User: What surface does this nanobody cover on YtxJ, the bacillithiol system redox-active protein from a Hydrogenedentes bacterium?

Target: MKALTSLPELDDCLIASAEKPVLIFKHSTACPISSQAYHEVAKYIQNASESDPKVYLVKVIEARPVSNQIADELALQHKSPQLILVKDRSVLWSSSHYGINEQAIREAVTGRRHSQS

Starting nanobody: QVQLQESGGGLVEAGGSLRLSCLGSGLTSSLLATGWFRQAPGKEREFVASISWSDGRANYADSVKGRFTISRDNAKNTVYLQMSSLKPEDTAVYYCAGLIRRSPLVWGQGTQVTVSS

Predicted starting complex, target first:
């Protein structure tokens, strides 16, 4: 996972979403639910192909300004953990807490799940 | 309101070089980043490179790393794409895009680049 630690890095991520979808993962290092979600995202990455969306990590406590800006930019209520599928700066799908699992991520990437905005 | 206009496209032989320009006009102080994208007929739009207006950090697609260089001139509100070692597969319409906070990307009209073998 590539970490977003600054607003310019978020800008890079948003501009890249104009080519193909990206995944933004809001993670809390102090939360067991978020640690479980991290494990599930790691399983997705292990099995992802080059054509699959890249995952960008946001540590919500250490990078609060980035976390806040994502909620503002995407008009999406903040949750932690939260995983967001973005294309052309639009939310295609999002999930939080135990809804973040490898199967749900794979289904969203292939377009088999509804947006949870 | 920001407007973007590309220029510098044309026909060039393989191994050659071109420099594209993306001129910004209007409220250009609102631009956070500028990117270059390209689209060949019948293909999906592809990210090429981007540059941050705040810190000058650049990102490149793997297919162009080492051959293309993105740069900016703040005084002229212009972003450049220097293309070297051009290949027939670089043939496409090249678009510049501007990132603005909380707004859709601003796109230019495109400039054709054709690389002959």
């Amino acid at each position: 996972m590539k970490a977003l630690t600054s607003l310019p890095e978020l800008d890079d991520c948003l501009i890249a979403s104009a080519e193909k979808p990206v995944l933004i993962f809001k993670h809390s290092t102090a939360c067991p639910i978020s640690s479980q979600a991290y494990h599930e995202v790691a399983k997705y990455i292990q099995n992802a192909s080059e054509s699959d969306p890249k995952v960008y990590l946001v540590k919500v406590i250490e990078a609060r300004p980035v976390s806040n800006q994502i909620a503002d930019e995407l008009a999406l209520q903040h949750k932690s953990p939260q995983l967001i599928l973005v294309k052309d700066r639009s939310v295609l799908w999002s999930s939080s807490h135990y809804g973040i699992n490898e199967q749900a991520i794979r289904e969203a990437v292939t377009g088999r799940r509804h947006s949870q905005s | 309101q920001v407007q973007l206009q590309e220029s510098g496209g044309g026909l060039v032989e393989a191994g050659g070089s071109l420099r594209l320009s993306c001129l910004g006009s209007g409220l250009t102080s609102s631009l956070l980043a500028t990117g270059w994208f390209r689209q060949a007929p019948g293909k999906e739009r592809e990210f090429v490179a981007s540059i941050s207006w705040s810190d000058g950090r650049a990102n490149y697609a793997d297919s162009v790393k080492g051959r293309f260089t993105i740069s900016r001139d703040n005084a002229k509100n212009t972003v450049y794409l220097q293309m070297s070692s051009l290949k027939p597969e670089d043939t496409a319409v090249y678009y510049c895009a501007g990132l603005i906070r909380r707004s859709p990307l601003v796109w230019g009209q495109g400039t054709q680049v054709t690389v002959s073998s």

Expert: It covers a largely helical, acidic patch. One helix supplies D11, D12, I15, A18 and E19, another supplies D72 and E73, and a nearby loop adds D88 and R89. Numbering is sequential along each chain, without an antibody scheme. All structures here are models, so every effect on binding is a prediction. Each round compares one nanobody replacement with the reference, the best design so far.

User: What does R101G do in CDR3?

Expert: It underperforms the starting design in silico by a wide margin. The arginine forms salt bridges with the target's D11 and E73 and rests against Q69. Glycine offers neither charge nor reach, which may be why no reliable binding pose emerges.

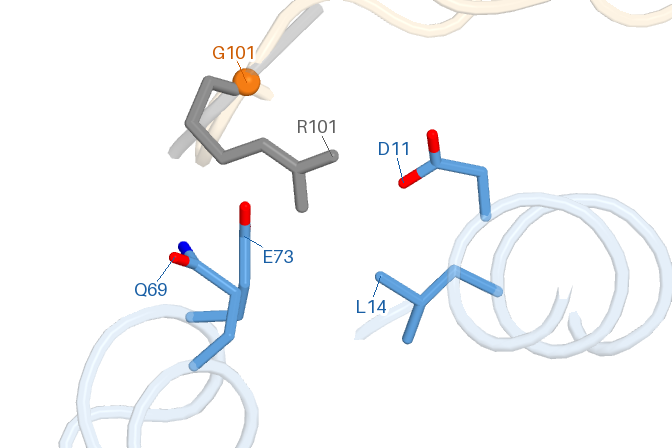
R101G overlaid on the earlier pose near target D11, L14, Q69 and E73, with the old side chain gray, the new orange and target residues blue, as in all close-ups. In every panel, a dashed line is a polar contact in that particular model; some don't hold up in repeat predictions, and the text doesn't count them.

User: And T34M in CDR1?

Expert: This outperforms the reference in silico and takes its place. Both side chains only graze the target's I15, so the benefit may be indirect. The nanobody's L99 gains packing on L14, and its L105 on D88. Its R101 trades the D11 salt bridge for one with D72 and loses packing on Q69 and E73.

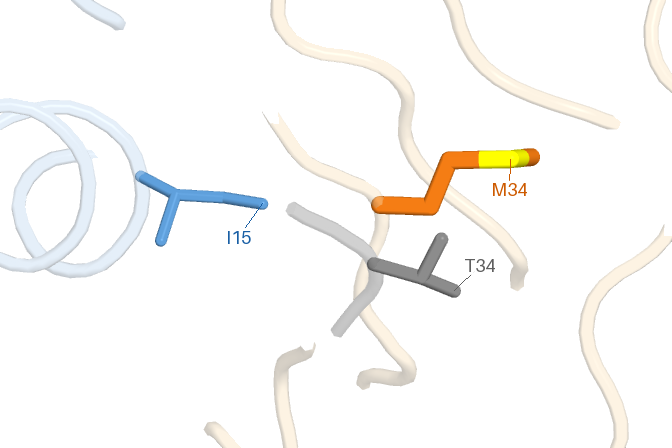
T34M beside target I15.

User: With M34 in place, how does S52G fare in CDR2?

Expert: It underperforms badly in silico. The serine hardly touches the target's P8, so contacts do not explain why the pose becomes uncertain. Glycine might loosen the loop.

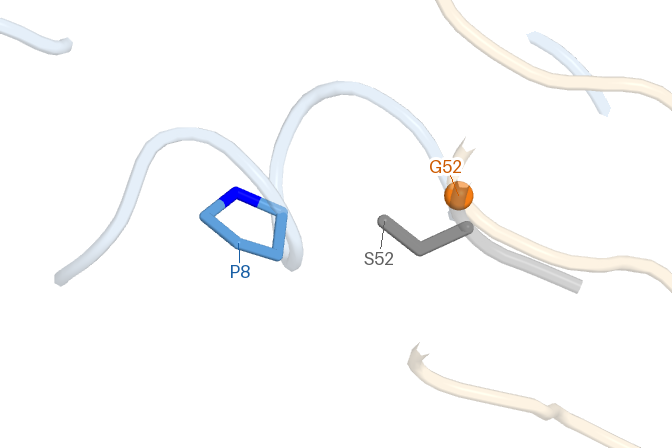
S52G beside target P8.

User: What about A33L in CDR1?

Expert: The variant outperforms in silico, and L33 joins M34 in the reference. Alanine only brushes the target's I15, whereas leucine packs against I15 and D11, probably filling spare room at the helix. The nanobody's R102 also gains packing on D72, while its S50 loses packing on I15.

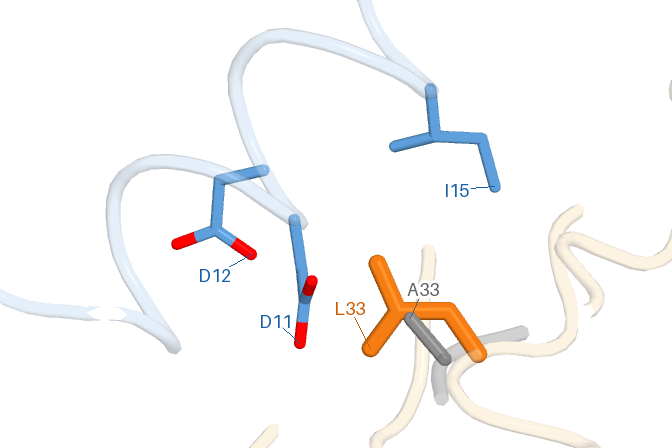
A33L with target D11, D12 and I15.

User: How does P104L in CDR3 compare?

Expert: In silico, it underperforms heavily. Proline has little contact with the target's R89, yet leucine leaves no dependable pose. Proline's rigid ring may help shape the loop.

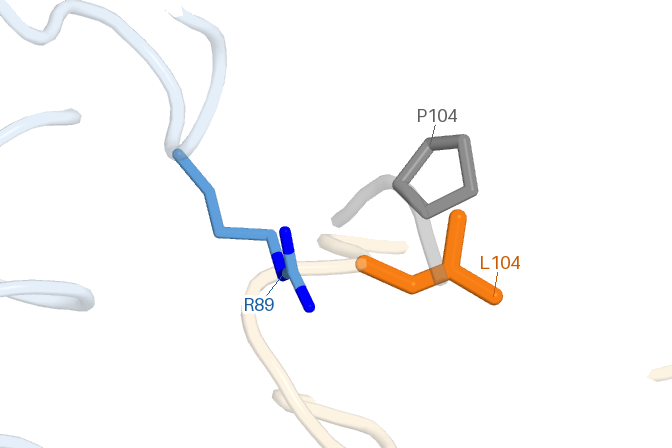
P104L overlaid on the earlier pose near target R89.

User: And I100T in the same loop?

Expert: It underperforms by far in silico. In the reference, isoleucine only skims the target's E73 and R89. The uncertain pose with smaller, polar threonine could reflect lost support within the nanobody, but the contacts cannot settle that.

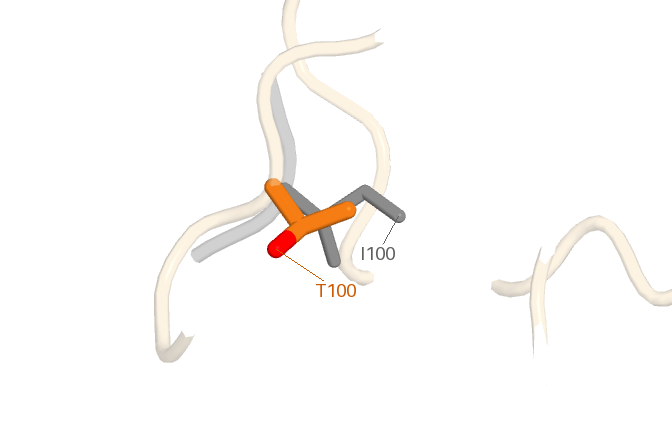
I100T overlaid on the earlier pose, with no target residue close enough to draw.

User: What happens with L99A in CDR3?

Expert: The design underperforms sharply in silico. Leucine nestles against the target's D11, L14 and R89. Alanine is probably too short to span them, and the model finds no convincing pose.

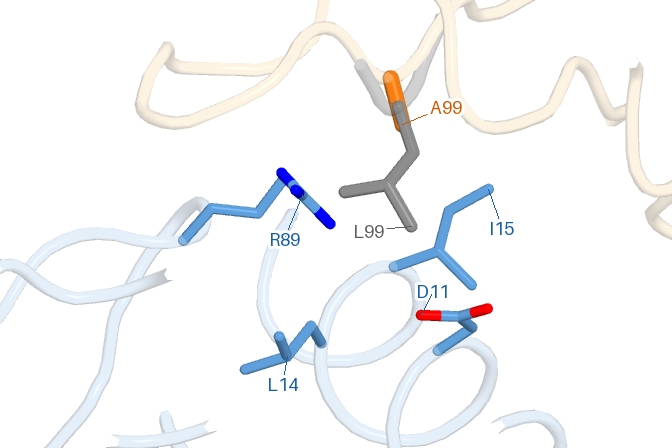
L99A with target D11, L14, I15 and R89.

User: How about R57W in CDR2?

Expert: Tryptophan substantially underperforms arginine in silico. A salt bridge with the target's D12 gives way to a bulky, neutral ring, plausibly a poor partner for that acid. The pose is no longer well defined.

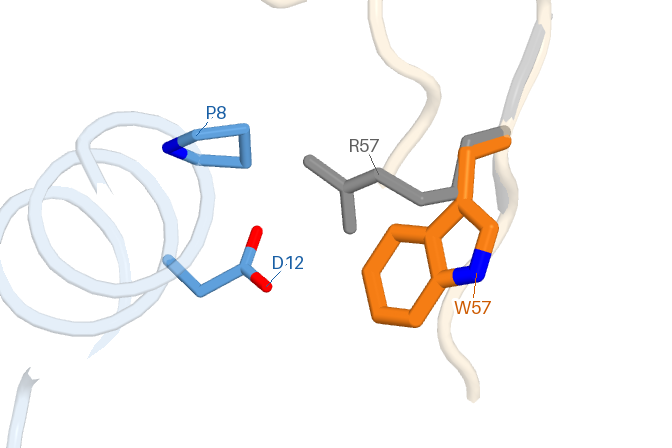
R57W overlaid on the earlier pose near target P8 and D12.

User: What does S103V do in CDR3?

Expert: It underperforms markedly in silico. The backbone hydrogen bond to the target's R89 survives, and the nanobody's L33 even gains packing on D12. Contacts leave the drop unexplained, though branched valine may suit the loop poorly.

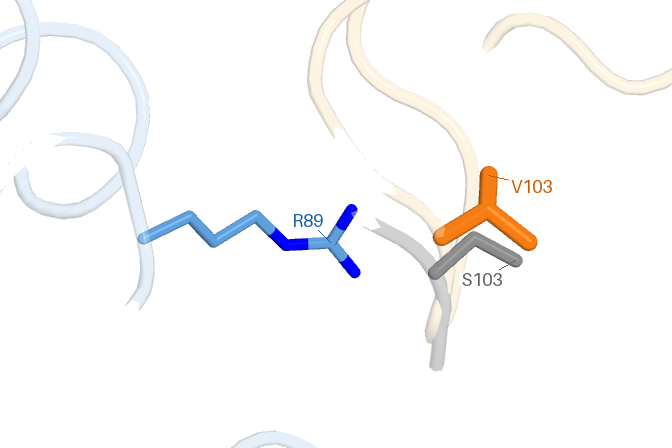
S103V beside target R89.

User: Back at position 99, how does L99M fare?

Expert: This underperforms the reference in silico by a long way. Methionine keeps leucine's target contacts and adds I15, while the nanobody's S50 gains contact with I15 and its R57 with P8. However, framework R45 loses its hydrogen bond to A18's backbone and its salt bridge with D88, and leaves the like-charged K87. The longer side chain may shift how the nanobody sits, at a net cost.

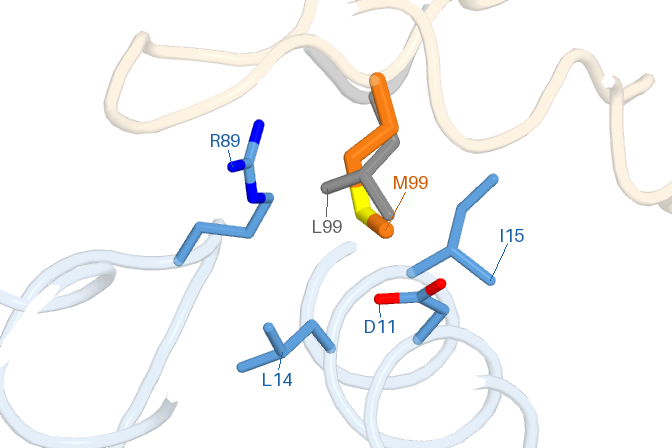
L99M with target D11, L14, I15 and R89.

User: What about R101Y?

Expert: In silico, tyrosine underperforms severely. The current reference's arginine pairs with the target's E73. Tyrosine has bulk and can hydrogen-bond, but cannot form that salt bridge, and no trustworthy pose results.

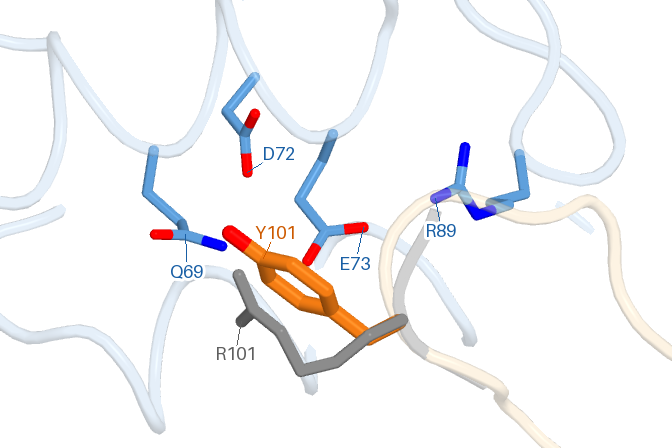
R101Y overlaid on the earlier pose near target Q69, D72, E73 and R89.

User: And R101L?

Expert: It also underperforms greatly in silico. Leucine cannot pair with the target's E73 either, and the pose is unresolved. Small, aromatic and aliphatic replacements all fall short, suggesting that positive charge matters here.

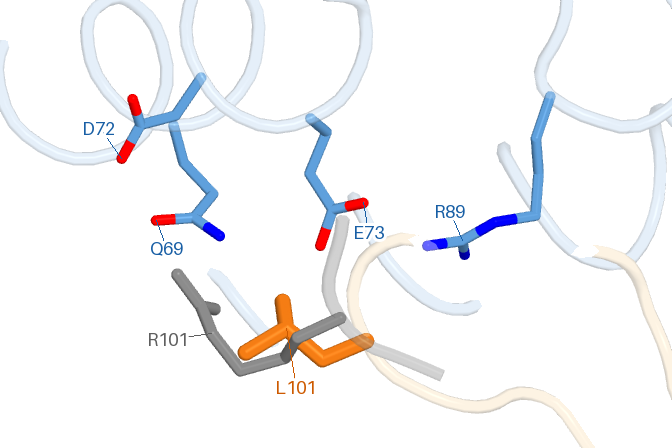
R101L with target Q69, D72, E73 and R89.

User: How does S103A compare?

Expert: It roughly matches the reference in silico, so serine stays. Alanine retains the backbone hydrogen bond to the target's R89. Taken with the valine result, this suggests that small size matters more than the hydroxyl.

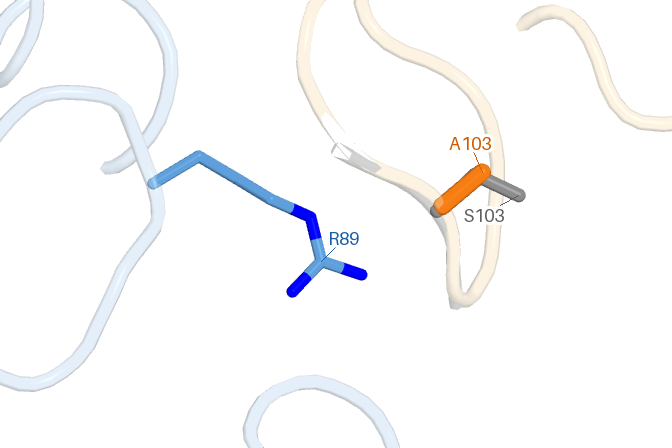
S103A beside target R89.

User: What does L99F do?

Expert: Phenylalanine underperforms steeply in silico and yields no credible pose. Its ring may fit poorly where leucine meets the target's D11, L14 and R89. Alongside alanine and methionine, it points to a requirement for shape as well as hydrophobicity.

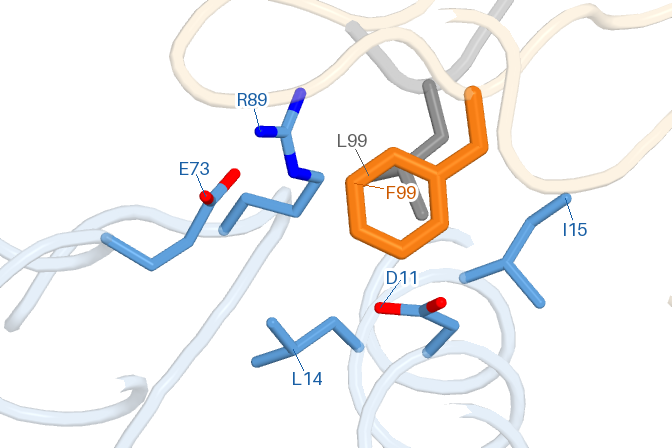
L99F with target D11, L14, I15, E73 and R89.

User: And R102K in CDR3?

Expert: The two designs are about level in silico, and the reference keeps arginine. Lysine loses the packing on the target's D72 but preserves the salt bridge to it and the backbone hydrogen bond to E73. Either positive side chain appears to serve.

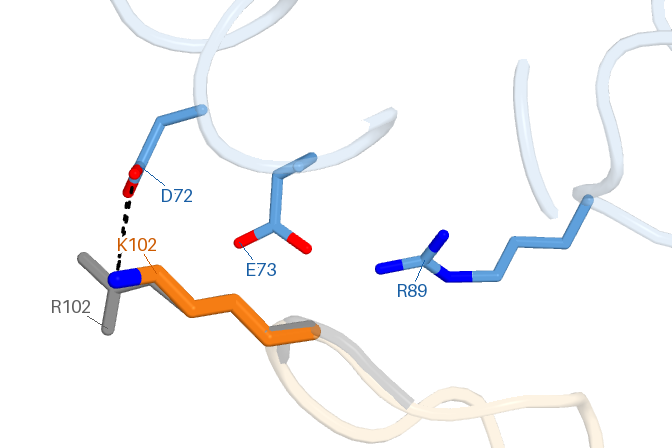
R102K with target D72, E73 and R89.

User: What about L105Y in CDR3?

Expert: It underperforms considerably in silico. Leucine lies against the target's D88 and R89, and tyrosine's larger ring may crowd that loop. The model cannot place this variant with confidence.

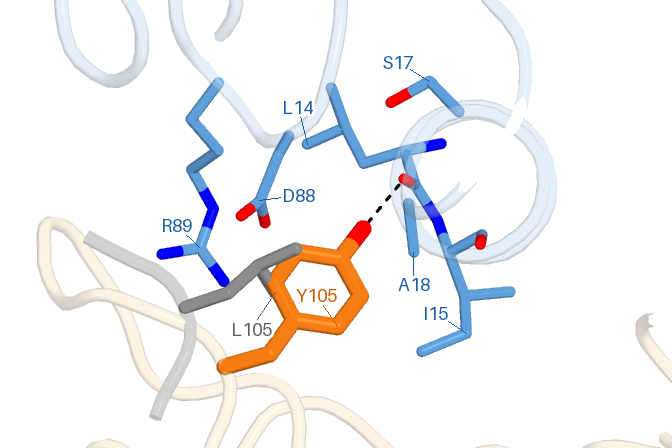
L105Y with target L14, I15, S17, A18, D88 and R89.

User: Which design comes out best overall?

Expert: The one carrying T34M and A33L. It far outperforms the start in silico, and its predicted interface is confident.

Final nanobody: QVQLQESGGGLVEAGGSLRLSCLGSGLTSSLLLMGWFRQAPGKEREFVASISWSDGRANYADSVKGRFTISRDNAKNTVYLQMSSLKPEDTAVYYCAGLIRRSPLVWGQGTQVTVSS

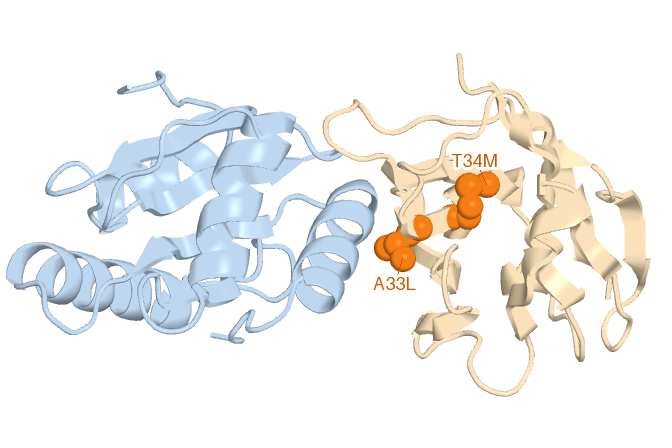
The final complex, with the target pale blue, the nanobody pale orange and the changed side chains as orange spheres.

User: So what does this target want from a binder?

Expert: The predictions favor positive side chains facing its acids: the nanobody's R57 at D12, R101 at E73, and arginine or lysine at 102 against D72. They also favor leucines at 33 against D11 and I15, at 99 against D11, L14 and R89, and at 105 against D88 and R89. Position 103 suits serine or alanine, with its backbone bonding to R89, while methionine at 34 seems to help indirectly.

The nanobody's framework F37, F47 and W107 cover the target's I15, A18 and E19, R45 pairs with D88, and L32 and N59 meet D11 and D12, respectively. None of these is tested by replacement.

The models argue against neutral residues at 57 or 101, changing leucine's shape at 99, an aromatic ring at 105 and branching at 103. They also favor keeping S52, I100 and P104, despite how little these touch the target.